Interviewer: The target is a bacterial four helix bundle protein with this sequence: MSRLSEELRQRCKAYASGTIRLYVSLPKEREEVHILGKQLLRAGTSVAAHSREASSARSDAEFVSKLEVLLQEADEAALWMELLREDCGILLPALPILLEETGALLGIFTTIVAKVKRSDRP

The starting binder is a nanobody with this sequence: QLQLVESGGGLVQAGGSLRLSCTASGSVDAMGWFRQGPGKEREFVASINWSSGRTYYVDSVKGRFTISRDNAKNTLYLQMNSLKSEDTAVYYCAAESRRRGRYTFHWGKGTRVTVSS

Co-folded model of the target and the binder:
């Protein structure tokens, strides 16, 4: 059994797919939107990539390390979405949906990391 | 639940003008207009950030359409000038509101605009 459930790996893949779809829909003729959109795309797809790396980890230390990168990327993706909404005026129905999912993933993986770190203590 | 009530649609000859209105029942952070022509996907037309008043337009309407707001009436407007047949669509009011840290997106029922030649 891998260190992450298939369900959670697929959820992270779906999140990356949502990030791609949002990026495609952005009005990229606006330079600030294009630049922030690229940042979002990189961060959001990295969440899925690190979920795969964490799932194949060969130690608890490696598992936590990969999940902490995943958490950093998810938090970064949230920032880019907030800026797109608040400072670029992006009004798209997919944006609040993806931002809510970002928060859910942050909560899930924060809990997993905390649980692993607690069980590592003598 | 936030309610959005549109009005102002109708039949107009090409080159003519219409003004659409949309009243929101509660606080909003941004509002805008989308439109859906026959057999097409709903597309963005214009939006306004509610606090700053900053506006955004799709290229095909720039110079012809003006989005504006009246904060006191909690009402969004779209002034449509120099109308073309390709502007024929159902126009939907849209709003984003933030409640307890969550953003929610809301649609109006739509108002039909028909531009005849």
């Amino acid at each position: 059994m891998s260190r992450l459930s298939e369900e959670l790996r697929q959820r992270c893949k779906a999140y990356a797919s949502g990030t791609i779809r949002l990026y495609v829909s952005l009005p990229k003729e606006r330079e600030e939107v294009h630049i922030l959109g690229k940042q979002l795309l990189r961060a959001g797809t990295s969440v899925a990539a690190h979920s795969r790396e964490a799932s194949s980890a060969r130690s608890d230390a490696e598992f936590v390390s990969k999940l902490e990168v995943l958490l950093q990327e998810a938090d970064e993706a949230a920032l880019w979405m907030e800026l797109l909404r608040e400072d670029c005026g992006i009004l798209l129905p997919a944006l609040p949906i993806l931002l809510e999912e970002t928060g859910a993933l942050l909560g899930i993986f924060t809990t997993i990391v905390a649980k692993v770190k607690r069980s590592d203590r003598p | 639940q936030l309610q959005l009530v549109e009005s102002g649609g109708g039949l107009v000859q090409a080159g003519g003008s219409l003004r659409l209105s949309c009243t929101a029942s509660g606080s909003v952070d941004a509002m805008g207009w989308f439109r859906q022509g026959p057999g097409k996907e709903r597309e963005f037309v214009a939006s306004i950030n509610w606090s700053s008043g900053r506006t955004y337009y799709v290229d095909s309407v720039k110079g012809r359409f003006t989005i504006s707001r009246d904060n006191a009436k909690n009402t969004l407007y779209l002034q449509m000038n120099s109308l073309k047949s390709e502007d024929t669509a159902v126009y939907y009011c849209a709003a984003e509101s933030r409640r307890r840290g969550r953003y929610t997106f809301h649609w109006g029922k739509g108002t039909r605009v028909t531009v005849s030649s």

Where do they meet?

Designer: Mainly at a target loop, Gly89 to Leu92, and the helices on either side. Every structure and outcome here is computed rather than measured. Numbering runs sequentially along each chain, without an antibody scheme.

The binder's Phe34, Ser47, Glu96 and Phe105 surround target Leu91. Its Phe105 also covers target Leu92 and, with Trp107, Pro93, while its Tyr56 rests against target Arg30, Cys88 and Gly89. Binder Glu96, Arg98 and Arg102 form salt bridges with target Arg85, Glu86 and Glu100, respectively.

Interviewer: Call the best design so far the working design. What would you expect S47G/F105Q to do to its binding?

Designer: Probably weaken it greatly. The variant has no reliable predicted pose. Binder Ser47 and Phe105 both touch target Leu91; glycine removes one side chain, and glutamine makes the other polar. Either change could be responsible.

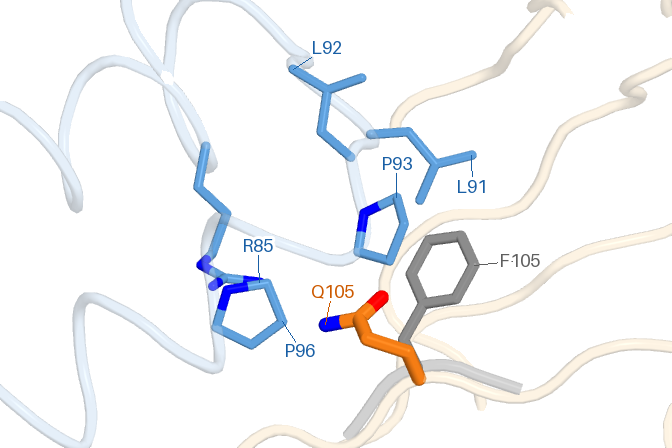
F105Q overlaid on the earlier pose, with the old side chain gray, the new one orange, and target Arg85, Leu91, Leu92, Pro93 and Pro96 blue. In every panel, a dashed line is a polar contact in that particular model; the discussion ignores those that don't recur across predictions.

Interviewer: Is Y56H predicted to improve on the working design?

Designer: No, it is a step backward. Like tyrosine, histidine lies against target Arg30 and Gly89. It adds hydrogen bonds to Arg30 and the Cys88 backbone, but loses the packing on Cys88. Those bonds may not repay the loss of the larger ring, since polar groups must give up water to form them.

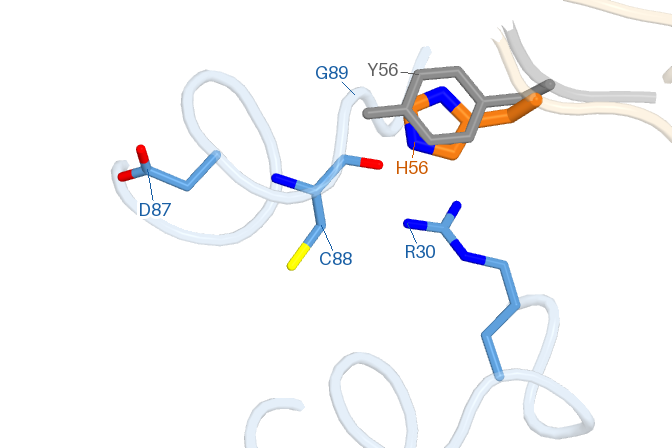
Y56H beside target Arg30, Asp87, Cys88 and Gly89.

Interviewer: Claim: Y56M/F105R and the working design bind about equally. True or false?

Designer: False; the variant is predicted to bind far worse, and its placement is uncertain. The aromatic rings against target Arg30 and Leu91 both give way to flexible chains. Arginine's charge seems poorly suited to target Leu91, Leu92 and Pro93, though I cannot separate the two changes.

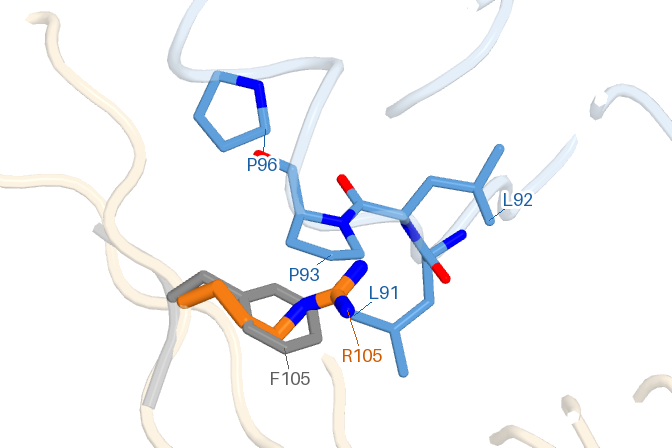
F105R overlaid on the earlier pose, near target Leu91, Leu92, Pro93 and Pro96.

Interviewer: What would you expect from F105Q alone?

Designer: Probably much weaker binding. No convincing pose emerges even with binder Ser47 intact, so this change is damaging by itself. A polar amide is presumably a poor substitute for a flat, nonpolar ring against target Leu91, Leu92 and Pro93.

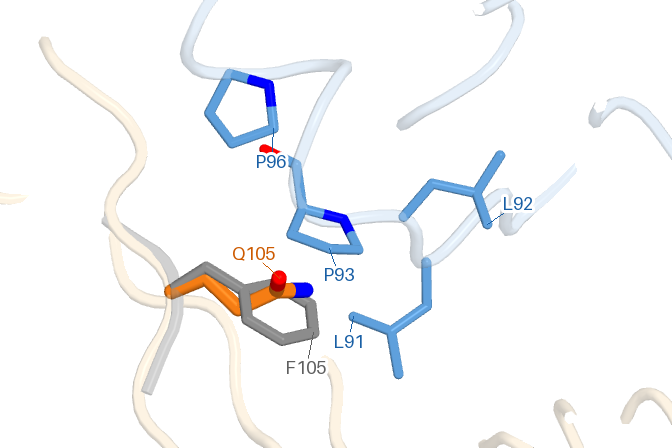
F105Q overlaid on the earlier pose, near target Leu91, Leu92, Pro93 and Pro96.

Interviewer: Is F105W predicted to be an improvement?

Designer: No, a large step backward. Tryptophan is aromatic too, yet phenylalanine's contacts with target Leu91, Leu92 and Pro93 give way to an uncertain pose. I infer that this patch selects for size and shape as well as nonpolar character.

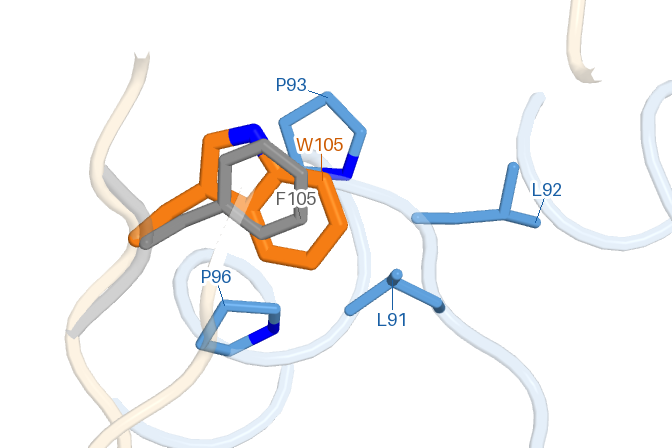
F105W overlaid on the earlier pose, near target Leu91, Leu92, Pro93 and Pro96.

Interviewer: True or false: M31L leaves binding about the same?

Designer: False; predicted binding is worse. Binder Met31 only grazes target Leu91, yet the leucine variant cannot be placed with confidence. That marginal contact does not explain the result.

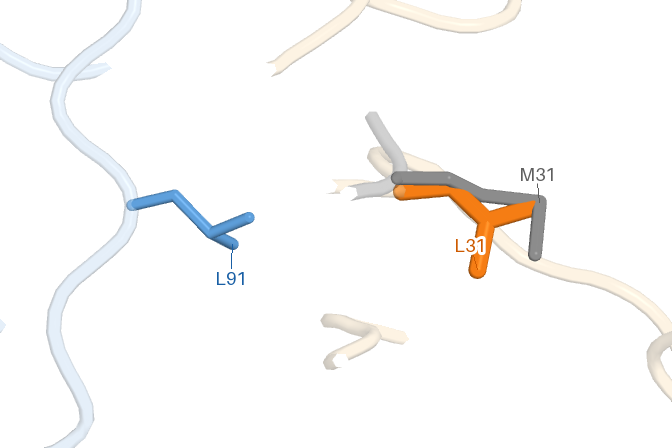
M31L beside target Leu91.

Interviewer: What should Y56D/E96Q do to binding strength?

Designer: The prediction is a steep drop, with no dependable pose. Binder Glu96 lies against target Arg85 and Leu91 and pairs with the arginine's charge. Glutamine has a similar size but cannot form that salt bridge, while aspartate at binder position 56 removes the ring against target Arg30, Cys88 and Gly89. Both losses may matter.

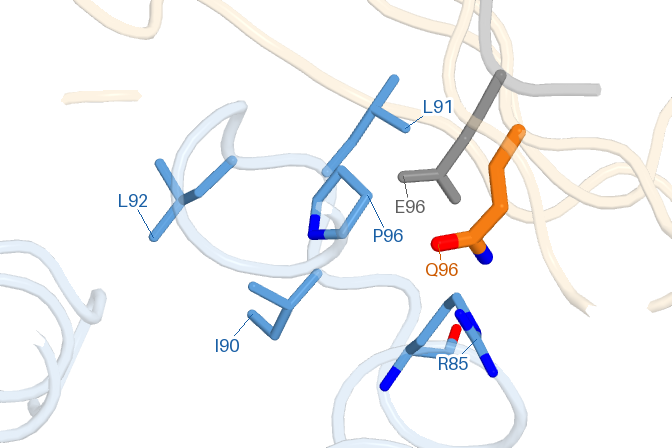
E96Q among target Arg85, Ile90, Leu91, Leu92 and Pro96.

Interviewer: Does E96Q/R102Y come out ahead of the working design?

Designer: No, it is predicted to fall far behind, and its position on the target is unresolved. The changes remove the binder charges that pair with target Arg85 and Glu100. That suggests charge pairing matters here, without showing which bridge matters more.

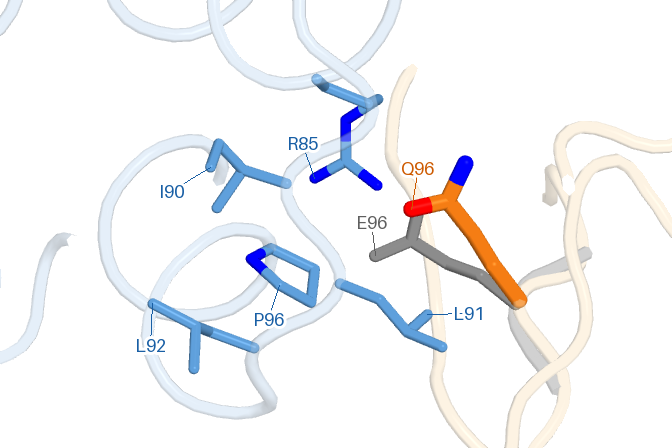
E96Q overlaid on the earlier pose, near target Arg85, Ile90, Leu91, Leu92 and Pro96.

Interviewer: Claim: R98Y/Y103T binds about as well as the working design. True or false?

Designer: False; it is expected to bind far worse, with no trustworthy pose. In the working design, binder Arg98 forms a salt bridge with target Glu86, while binder Tyr103 hydrogen-bonds to that glutamate and leans on target Arg85. Losing a charge and a long aromatic side chain together may leave that helix poorly held.

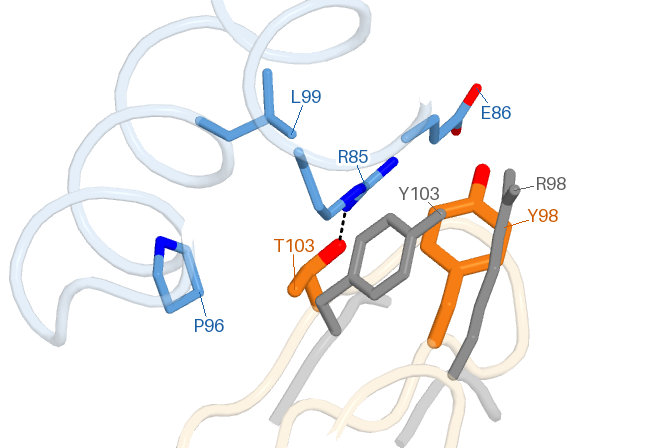
Y103T and R98Y with target Arg85, Glu86, Pro96 and Leu99.

Interviewer: What would you expect S47P/E96A to do?

Designer: Probably weaken binding severely. Again, no clear pose emerges. Alanine cannot reproduce binder Glu96's salt bridge with target Arg85 and offers less surface to Leu91. Proline replaces the binder serine touching that leucine and could distort its strand. The blame could lie with either.

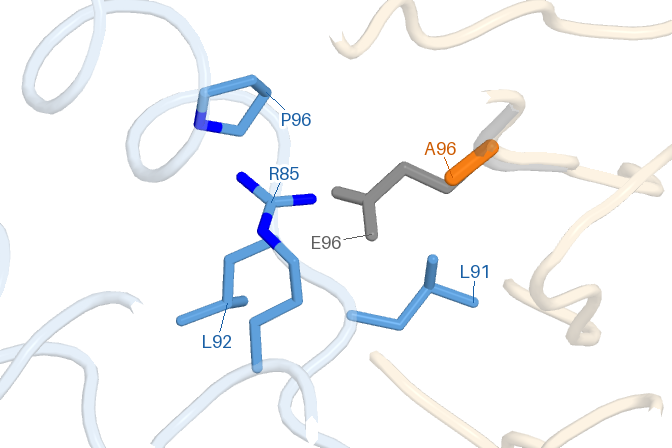
E96A overlaid on the earlier pose, near target Arg85, Leu91, Leu92 and Pro96.

Interviewer: The working design is still the starting sequence. Is A30L/Y56H predicted to improve on it?

Designer: Yes, and it becomes the working design. Binder Ala30 hardly reaches target Leu91, whereas leucine settles against both Gly89 and Leu91. Binder His56 keeps tyrosine's packing partners and hydrogen-bonds to target Arg30 and the backbone of Asp87 and Cys88.

Elsewhere, binder Asp29 and Arg54 gain salt bridges with target Arg85 and Asp87, respectively, and binder Asn49 hydrogen-bonds to the backbone of target Glu86. Binder Asp59 is no longer near the like charge of target Glu29, although binder Tyr103 loses its bond to target Glu86. Since Y56H alone scores as a setback, the leucine appears to make the difference, perhaps by filling space beside the loop.

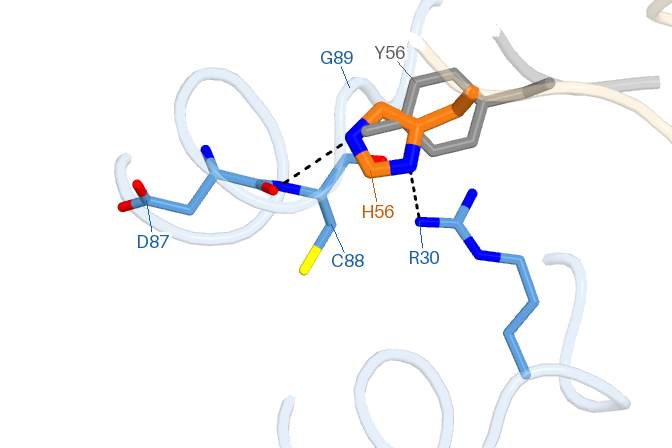
Y56H beside target Arg30, Asp87, Cys88 and Gly89.

Interviewer: True or false: adding N49H leaves binding about equal?

Designer: False; modelled binding is worse. Asparagine's hydrogen bond to the backbone of target Glu86 disappears, and histidine merely brushes Arg85 and Glu86. Binder His56 also loses its bond to the backbone of target Asp87, binder Ala94 loses contact with target Leu91, and binder Asp59 again approaches target Glu29. The bulkier ring may shift how the binder sits, so Asn49 stays.

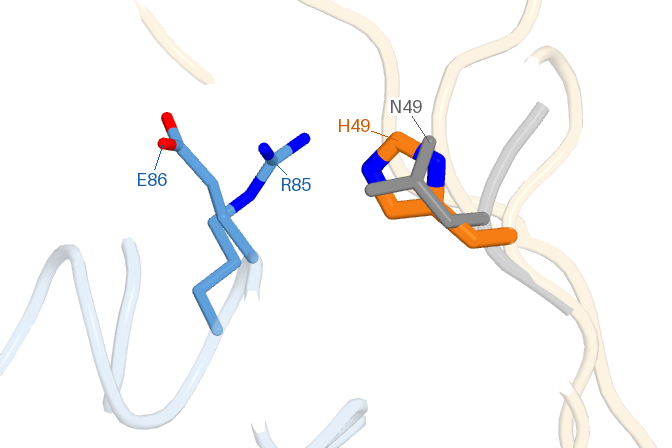
N49H beside target Arg85 and Glu86.

Interviewer: What would you expect from F105Q in this working design?

Designer: Probably a large loss of binding. Binder Phe105 now covers target Pro96 as well as Leu91, Leu92 and Pro93, and glutamine leaves no reliable pose. The contacts gained elsewhere apparently cannot stand in for this ring.

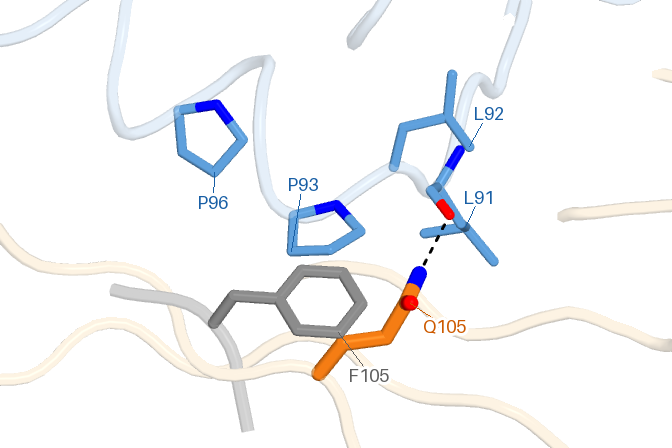
F105Q near target Leu91, Leu92, Pro93 and Pro96.

Interviewer: Is L30A/R54S predicted to be an improvement?

Designer: No, a large step backward. Alanine gives up leucine's packing against target Gly89 and Leu91, barely reaching the latter. Serine loses the salt bridge with target Asp87 and finds no steady partner. Binder Asp29's bridge to target Arg85 also goes, as do the bonds from binder Asn49 and His56 to the backbone of target Glu86 and Asp87. This fits a supporting role for binder Leu30, although R54S may contribute.

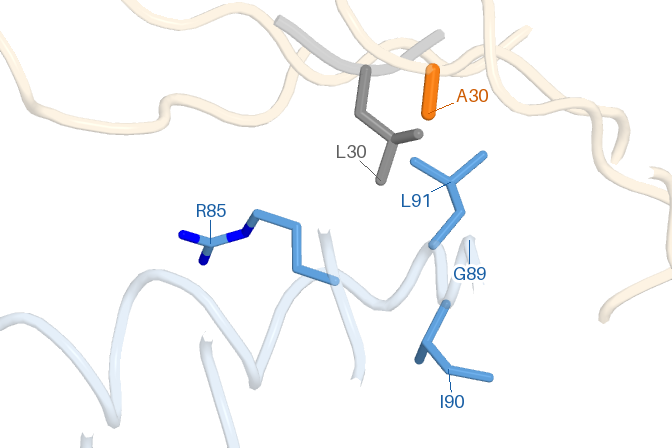
L30A near target Arg85, Gly89, Ile90 and Leu91.

Interviewer: Claim: H56Y/R98K and the working design bind about equally. True or false?

Designer: False; the variant is predicted to bind better, and both changes carry forward. Tyrosine loses histidine's hydrogen bonds to target Arg30 and Cys88, but keeps the one to the Asp87 backbone and extends its packing to Asp87. Binder position 98 only skims target Arg85 with either side chain, and binder Arg54 loses its bridge to target Asp87. Broader packing by tyrosine would agree with the earlier Y56H result, but lysine's share is unknown.

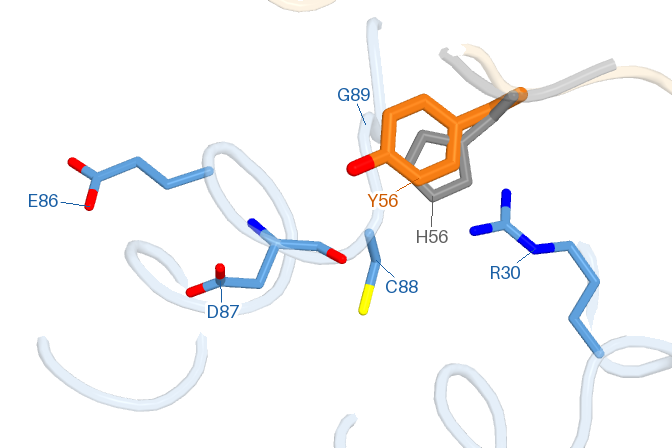
H56Y beside target Arg30, Glu86, Asp87, Cys88 and Gly89.

Interviewer: What would you expect E96D to do to binding?

Designer: Probably strengthen it, so it joins the working design. Aspartate keeps the salt bridge and packing with target Arg85, and touches target Leu91 where glutamate touches Pro96. Binder Tyr103 also gains a hydrogen bond to target Glu82. The shorter side chain may allow a closer fit while preserving the charge.

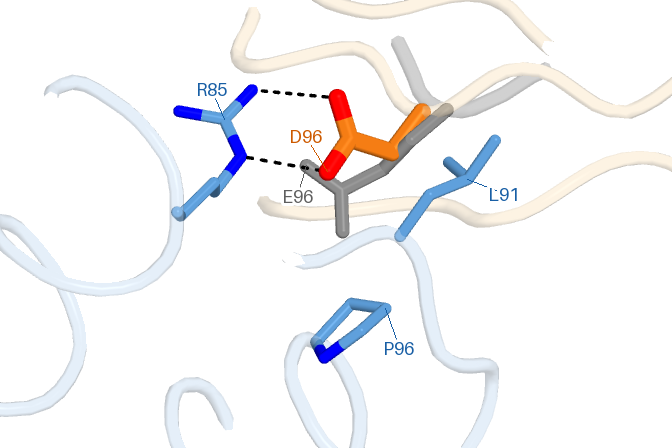
E96D among target Arg85, Leu91 and Pro96.

Interviewer: Which design is best overall?

Designer: The one carrying A30L/E96D/R98K, with binder position 56 back at tyrosine. It is predicted to bind far better than the start, and its modelled interface is confident. Its sequence is: QLQLVESGGGLVQAGGSLRLSCTASGSVDLMGWFRQGPGKEREFVASINWSSGRTYYVDSVKGRFTISRDNAKNTLYLQMNSLKSEDTAVYYCAADSKRRGRYTFHWGKGTRVTVSS

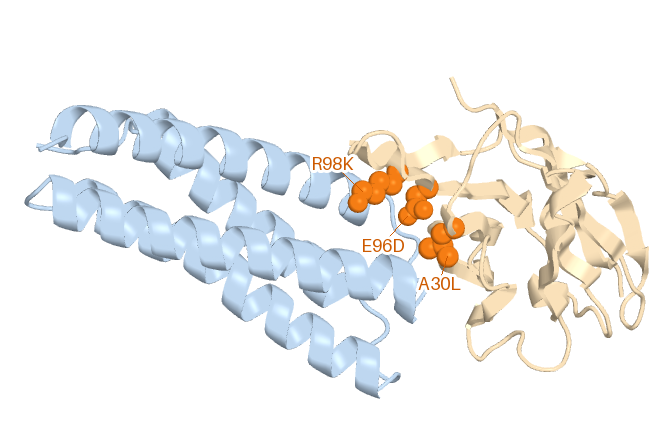
The whole final complex, with the target pale blue, the binder pale orange and the A30L/E96D/R98K side chains as orange spheres.

Interviewer: What does this target want from a binder?

Designer: The predictions favor close nonpolar packing around target Leu91 and Pro93, supplied by binder Leu30, Phe34, Phe105 and Trp107. They favor tyrosine at binder position 56, against target Arg30, Cys88 and Gly89, and a compact hydrogen-bonding asparagine at 49. Complementary charges border that patch: binder Asp29 and Asp96 pair with target Arg85, and binder Arg102 with target Glu100, while binder Tyr103 spans the flanking helices.

They argue against polar, charged or larger replacements for binder Phe105, histidine at 49 and leucine at 31. They also discourage shrinking binder Leu30 or Tyr103 and removing the negative charge at 96, though that evidence comes from paired changes.